# Nanobody substitutions against an archaeal WLM domain protein

The target is a WLM domain-containing protein from Candidatus Bathyarchaeota archaeon.

Target sequence: MFSDKIRISSHSKKLLENSKRHKGFYEKYSSVVSKILKKPSFQNFMKWMLRKESIDADSVEKIHVMVLPFRKENGKSLAGKYVKNEICIYPKRLGFCRKLMEKHGKKKAYAYLKNRARATLIHEFLHVKYSSDEEKVRQLTKEYFEIFSKNQNHQSENGRGLLKFR

Starting nanobody, numbered sequentially: QVQLVESGGGSVQAGGSLRLSCAASGYTDSIFSMAWFRQAPGKGDERVAVIVVFSGNTNYADSVKGRFTISQDNAKNTVYLQMNSLKPEDTALYYCASSDSDLKKQKYINWGQGTQVTVSS

Predicted complex (target, then binder):
Amino acid sequence: MFSDKIRISSHSKKLLENSKRHKGFYEKYSSVVSKILKKPSFQNFMKWMLRKESIDADSVEKIHVMVLPFRKENGKSLAGKYVKNEICIYPKRLGFCRKLMEKHGKKKAYAYLKNRARATLIHEFLHVKYSSDEEKVRQLTKEYFEIFSKNQNHQSENGRGLLKFR
Amino acid sequence: QVQLVESGGGSVQAGGSLRLSCAASGYTDSIFSMAWFRQAPGKGDERVAVIVVFSGNTNYADSVKGRFTISQDNAKNTVYLQMNSLKPEDTALYYCASSDSDLKKQKYINWGQGTQVTVSS
């Protein structure tokens, strides 16, 4: 019986969509996001959601979540993708992150990226049940993320200076 | 289904403390939140404390804030109610309940049988 954490790893690959001067940023980004997704409260929330949706434990056990330090090469702006037994979580573009920090500060930028990563993982797991029904998946993602956000223990969710944008 | 069994009730003098336990079994991964309720003689049910299992986030009735603490041990599928500075008005049948969805939209669907707490002057 699968009762453990959703398997999450981060990977570095030689081939990058961006120049080498951005490699350090995306590797740090993926490391921080991997830690965010591994937080116990979010992992426990995901297990509850999967049970609520009756998503089969055997199906979840087969799935590996990969937090990647690069963007998809084909020009699409993707936050995540679910194919076969893999869920890939992709970074936001460096330029966007810089603008976000300039406009709203580091704390709010971190919160945005944290929320984006968590909402993306919820979204991709819902595709396990709802396949290509993107409208249904988007609606459920919004509902589940709201449930998570309203019921968080804010003391355990404080973000602190771990994410730097260069 | 989820089964809930309370323990730890008893008699205590005013100012004293008790710790109640609620052990959950069955489909415990379906539990969103756990709550403690109490029913005093001649009164309706009062929800005294709530814990959201995934986050540990808690809420309390005004009548018990600062005196009661709800907590959980997820490894044992158990929720606790630490009751300090007990008053005669805390005398009641205490029982736990669980919900499998967000509290605002759903009822508590599993209920324990309860444990009696009696606080004497």

All structures and binding effects here are computed, so they are informed guesses rather than measurements.

## Hydrophobic side chains and their neighbours

Problem: Binder F32 (CDR1) rests against target W48, I147 and N151, and binder V52 (CDR2) against N151. What does F32T+V52K do?

Solution: The variant is expected to be a much weaker binder than the start, which remains the incumbent, or best design so far. No reliable placement emerges. Losing the ring, burying a charge or both could be responsible.

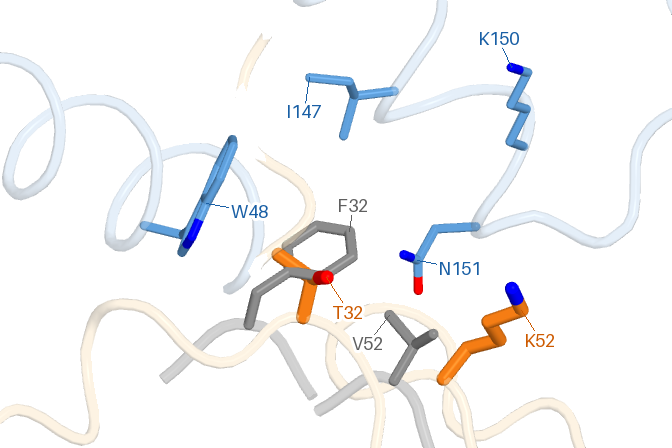
F32T+V52K near target W48, I147, K150 and N151, with old side chains gray, new ones orange and target residues blue. Only one of the repeated predictions is pictured each time, with dashes for its possible hydrogen bonds; only those that persist from model to model count as bonds in the text.

Problem: Binder D102 (CDR3) contacts target I147. How does D102I fare?

Solution: It underperforms badly in silico and docks uncertainly. Isoleucine seems a natural partner for I147, but its branched bulk may not fit.

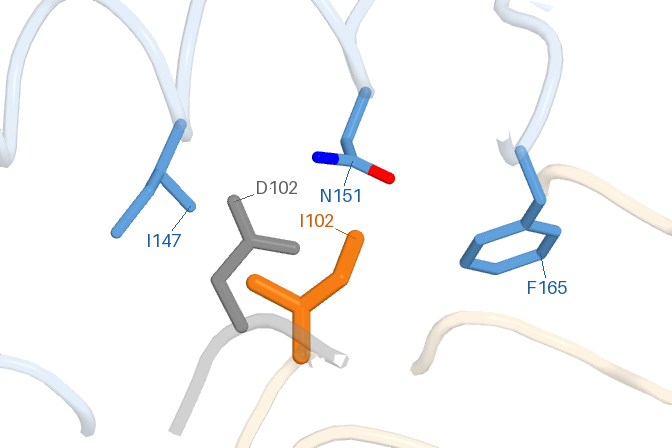
D102I with target I147, N151 and F165.

Problem: Binder G56 (CDR2) grazes target N153. What follows from F32L+G56L, which also replaces the ring beside target W48?

Solution: The modelled interface deteriorates sharply, leaving no dependable arrangement. Leucine lacks both the ring's flat face and glycine's backbone freedom, and either loss could matter.

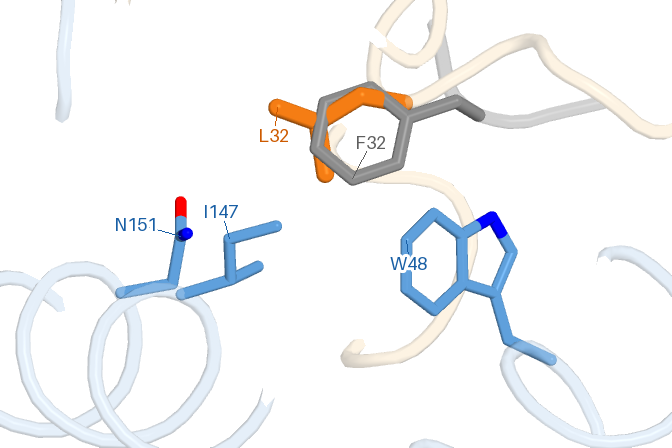
F32L with target W48, I147 and N151.

Problem: Binder F54 (CDR2) nestles against target N44, F45, F148 and N151, while binder S101 (CDR3) skims W48 and K52. What about F54N+S101E?

Solution: The pair is predicted to diminish binding greatly, and docking is unresolved. Small, polar asparagine probably suits the aromatic patch poorly, though glutamate may contribute.

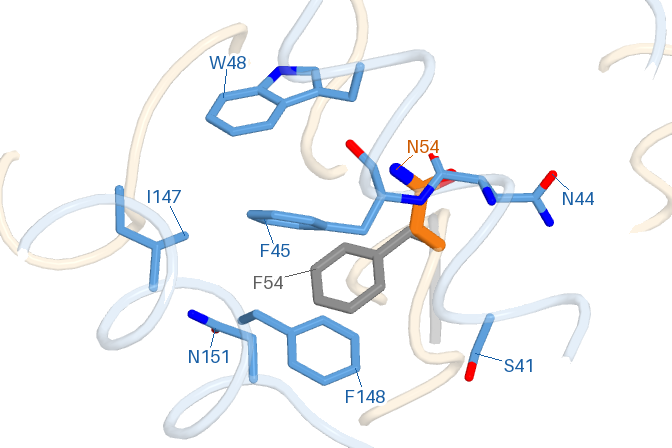
F54N laid onto the incumbent's pose, near target N44, F45, F148 and N151.

Problem: F32Y+F54L changes the binder rings facing target W48 and F45, respectively. What is the effect?

Solution: A far weaker binder is expected, with no trustworthy position. Even these conservative substitutions may spoil a close fit, although their effects cannot be separated.

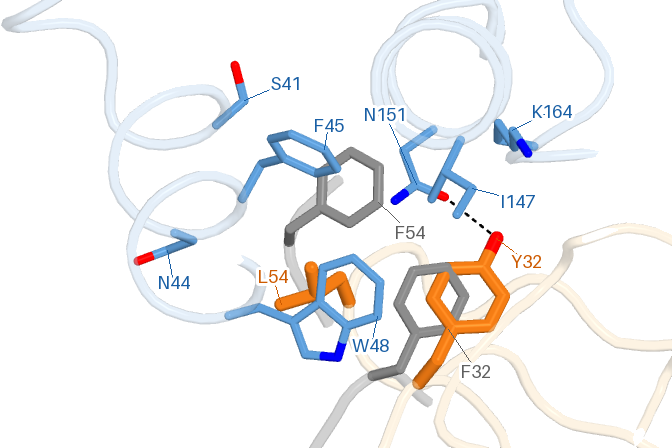
F32Y+F54L with target F45, W48, I147 and N151.

## CDR2 around target N151

Problem: Binder S55 hydrogen-bonds to target N151's backbone and touches Q152, while binder S101 lies at the edge of W48 and K52. How does S55A+S101T compare?

Solution: It underperforms in silico. Binder A55 touches only N151, T101 makes no consistent contact, and F32 loses N151. The missing hydroxyl at 55 is a plausible cause, though untested alone.

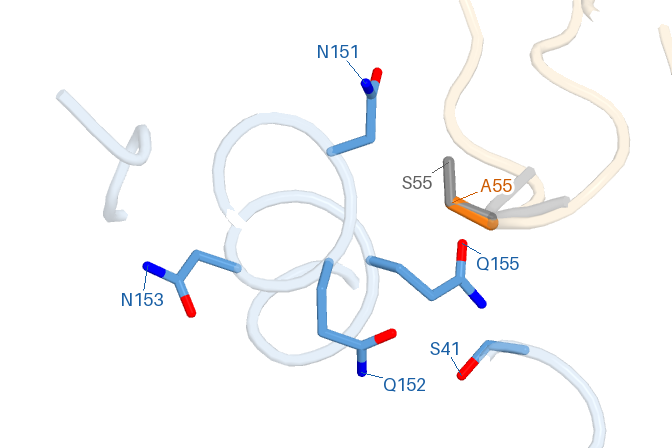
S55A with target N151, Q152 and N153.

Problem: Binder V52 leans on target N151. What does V52N change?

Solution: The modelled interface deteriorates severely, and placement becomes uncertain. Asparagine could in principle hydrogen-bond with N151, but this spot seems to favor a compact nonpolar group.

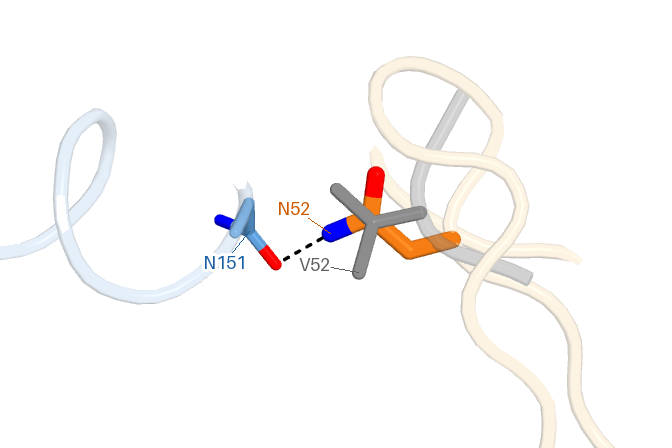
V52N with target N151.

Problem: What if V52R puts a long, charged side chain at that same contact with target N151?

Solution: It is predicted to diminish binding heavily, again without settled docking. Together with the lysine and asparagine variants, this suggests little tolerance for polarity here.

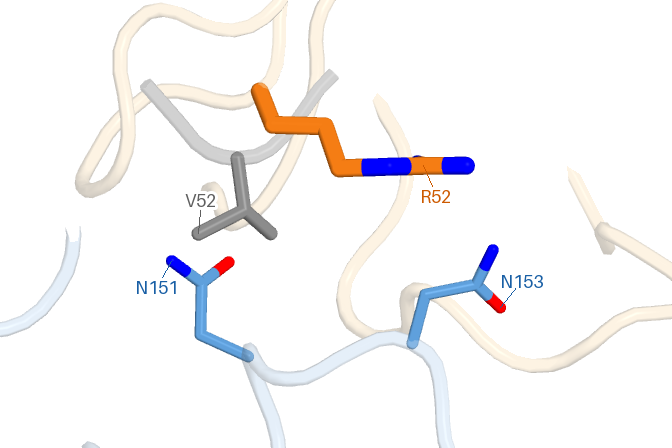
V52R with target N151 and N153.

Problem: Binder S30 (CDR1) brushes target W48, and binder S55 bonds to N151's backbone. How does S30A+S55T fare?

Solution: The variant falls far behind in silico and cannot be placed reliably. Threonine retains a hydroxyl, but its methyl may crowd the turn. S30A could also be responsible.

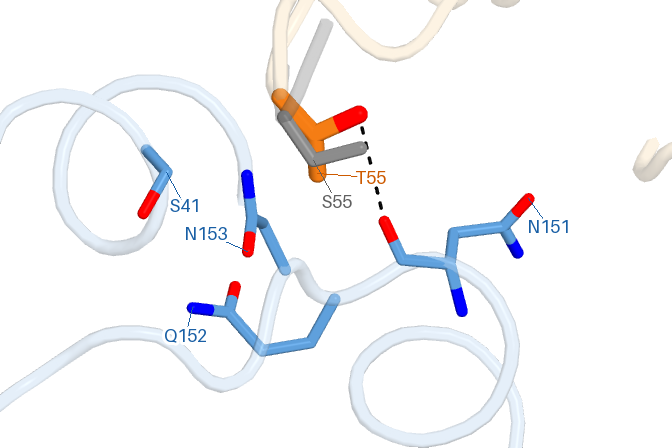
S55T with target S41, N151, Q152 and N153.

## CDR3 beside target W48

Problem: Binder D100 hydrogen-bonds through its backbone to target W48, which binder S101 only grazes. What does D100I+S101Y do?

Solution: Predicted binding is about unchanged, and the incumbent stays. The binder shifts, with I100 making no lasting contact and Y101 lying against target W48 and I147. The new aromatic contact may offset the lost bond.

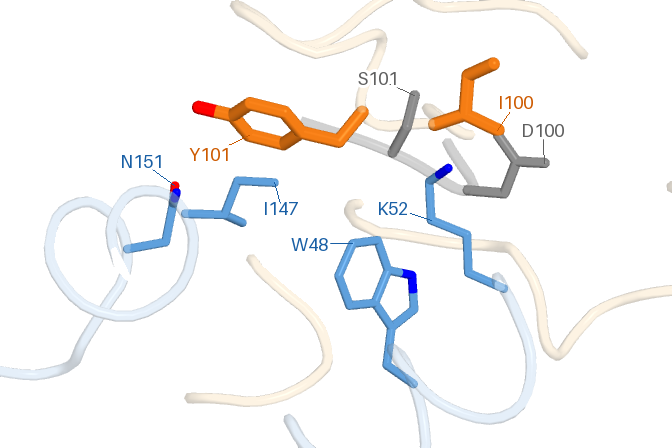
D100I+S101Y with target W48, K52, I147 and N151.

Problem: S55A+D100W alters the binder residues bonded to target N151 and W48, respectively. What results?

Solution: It is expected to be a much weaker binder, and no convincing complex forms. Alanine removes a hydroxyl, and bulky tryptophan may additionally displace CDR3.

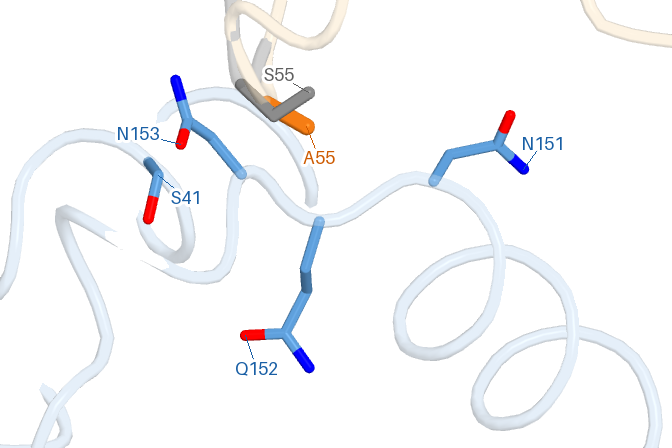
S55A laid onto the incumbent's pose, near target N151, Q152 and N153.

## Polar contacts in CDR1 and CDR2

Problem: Binder N57 (CDR2) touches target loop residues Q152 and N153. How does N57R compare?

Solution: It is predicted to boost binding and becomes the incumbent, so subsequent variants carry R57. Arginine keeps both contacts, adds target N151 and hydrogen-bonds to K150's backbone. Its length probably lets it reach a carbonyl at the helix end, where positive charge is generally welcome.

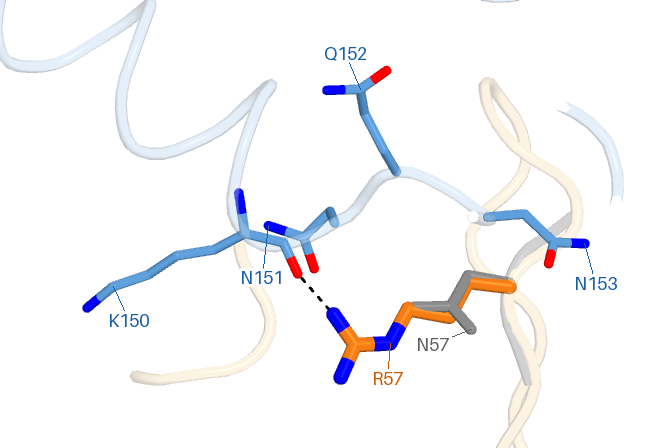
N57R with target K150, N151, Q152 and N153.

Problem: Binder D29 (CDR1) forms a salt bridge with target R51. What happens with D29V?

Solution: The modelled interface deteriorates greatly, with no dependable docking. Valine cannot pair with arginine, which may explain the loss.

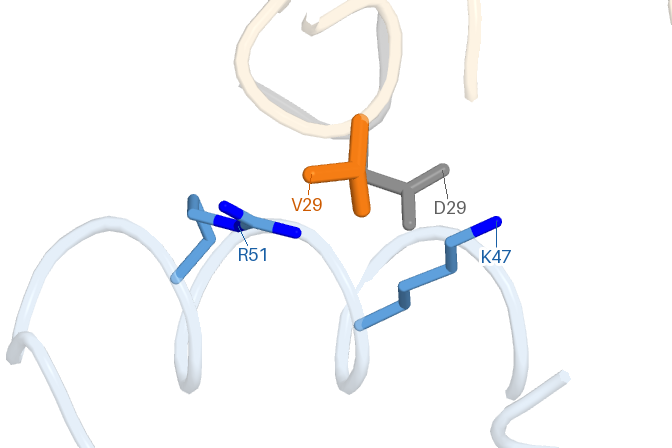
D29V laid onto the incumbent's pose, near target K47 and R51.

Problem: D29E+F32I lengthens the binder's acid facing target R51 and replaces its ring beside W48 and I147. How does it perform?

Solution: It underperforms by a wide margin in silico, and its position is unclear. Keeping the charge is not enough in this pair, but glutamate cannot be judged apart from the ring's removal.

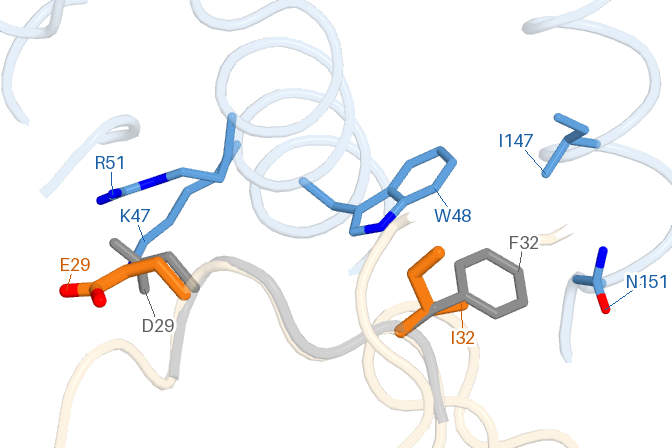
D29E+F32I laid onto the incumbent's pose, near target W48, R51, I147 and N151.

Problem: Binder S55 hydrogen-bonds to target N151's backbone. What does S55D do?

Solution: A far weaker binder is expected, without a credible placement. Aspartate cannot normally donate a hydrogen bond to a backbone carbonyl, as serine probably does here.

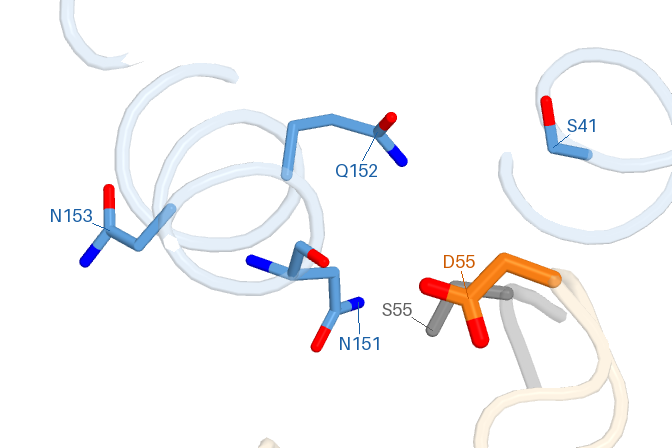
S55D with target S41, N151, Q152 and N153.

## Around target I147

Problem: Binder F32 spans target W48, I147 and N151. What does F32L do by itself?

Solution: It is predicted to diminish binding sharply. Binder L32 keeps W48 and I147 but misses N151, and R57 loses N153, although S30 gains a backbone hydrogen bond to W48. Hydrophobicity alone appears insufficient without the ring's size and shape.

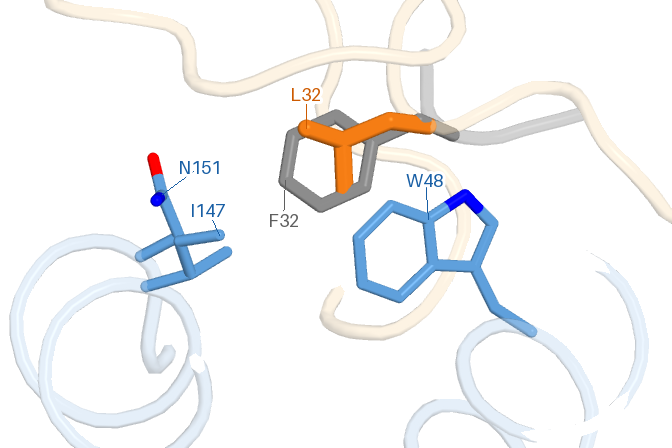
F32L with target W48, I147 and N151.

Problem: Binder L103 (CDR3) lightly touches target N151. How does F32D+L103S, also replacing the ring against W48 and I147, fare?

Solution: The modelled interface deteriorates drastically, and docking is unresolved. A charge against this greasy surface is probably costly, while serine's share is unknown.

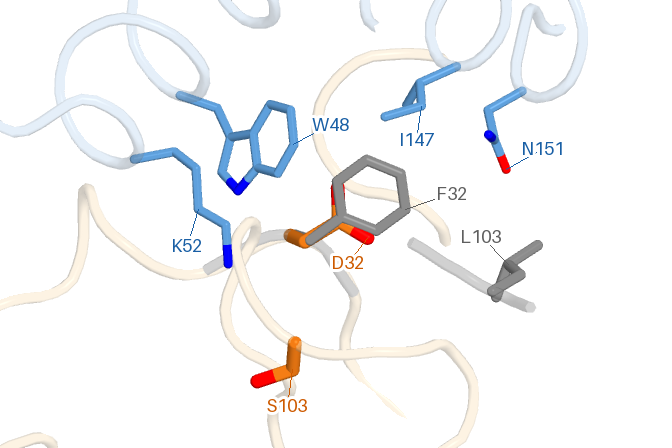
F32D+L103S laid onto the incumbent's pose, near target W48, I147 and N151.

Problem: In CDR3, binder D102 contacts target I147, while binder K105 has no consistent partner. What does D102G+K105E do?

Solution: It outperforms the incumbent in silico, and both substitutions are kept. Binder G102 just grazes target W48, I147 and N151, and E105 remains unengaged. The contacts do not explain the gain. Glycine may relieve crowding, and glutamate may suit the positively charged target, but neither is tested alone.

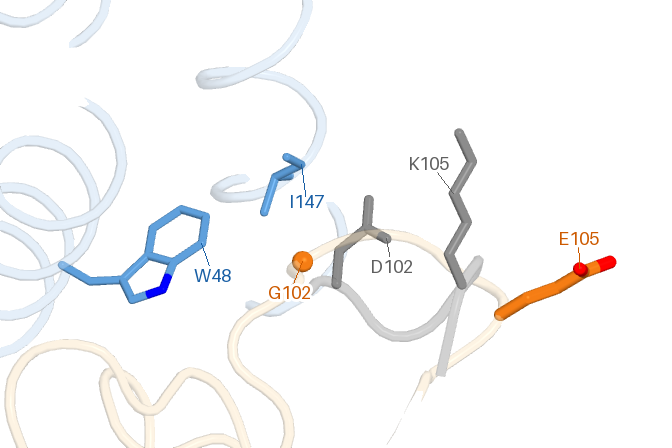
D102G+K105E with target W48 and I147.

## The whole interface

The best design carries N57R+D102G+K105E. It is expected to be a much stronger binder than the start, although its modelled interface is only moderately certain.

Final sequence: QVQLVESGGGSVQAGGSLRLSCAASGYTDSIFSMAWFRQAPGKGDERVAVIVVFSGRTNYADSVKGRFTISQDNAKNTVYLQMNSLKPEDTALYYCASSDSGLKEQKYINWGQGTQVTVSS

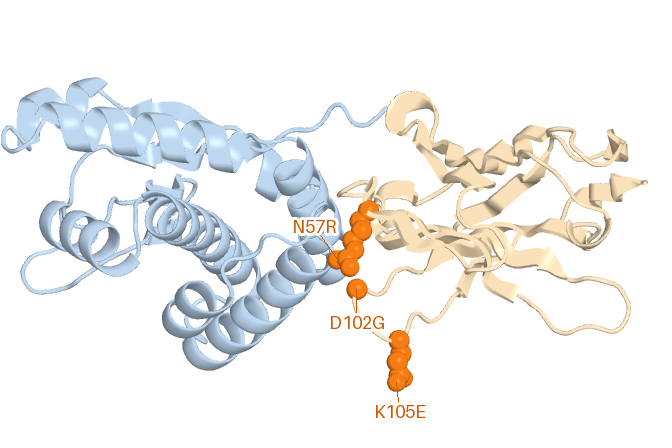
The final complex, with the target pale blue, the binder pale orange and side chains that differ from the start as orange spheres.

The predictions favor two binder phenylalanines against the target's helices: F32 on W48, I147 and N151, and F54 on S41, N44, F45, F148 and N151. The evidence is firmer for F32, since F54 is never changed alone.

Around target N151, they favor a compact nonpolar valine at binder position 52, a small hydrogen-bonding serine at 55, and a long arginine at 57 that reaches K150's backbone. Binder S30 and D100 hold target W48 through backbone hydrogen bonds. Aspartate at binder position 29 seems worth keeping, although its salt bridge is not among the final contacts.

In CDR3, glycine at 102 is favored together with glutamate at 105. Binder K104 lies against the like-charged target K150, a possible liability that remains untested. The predictions argue against replacing either ring, and against polar side chains at binder position 52, an acid at 55, valine at 29 and branched bulk at 102.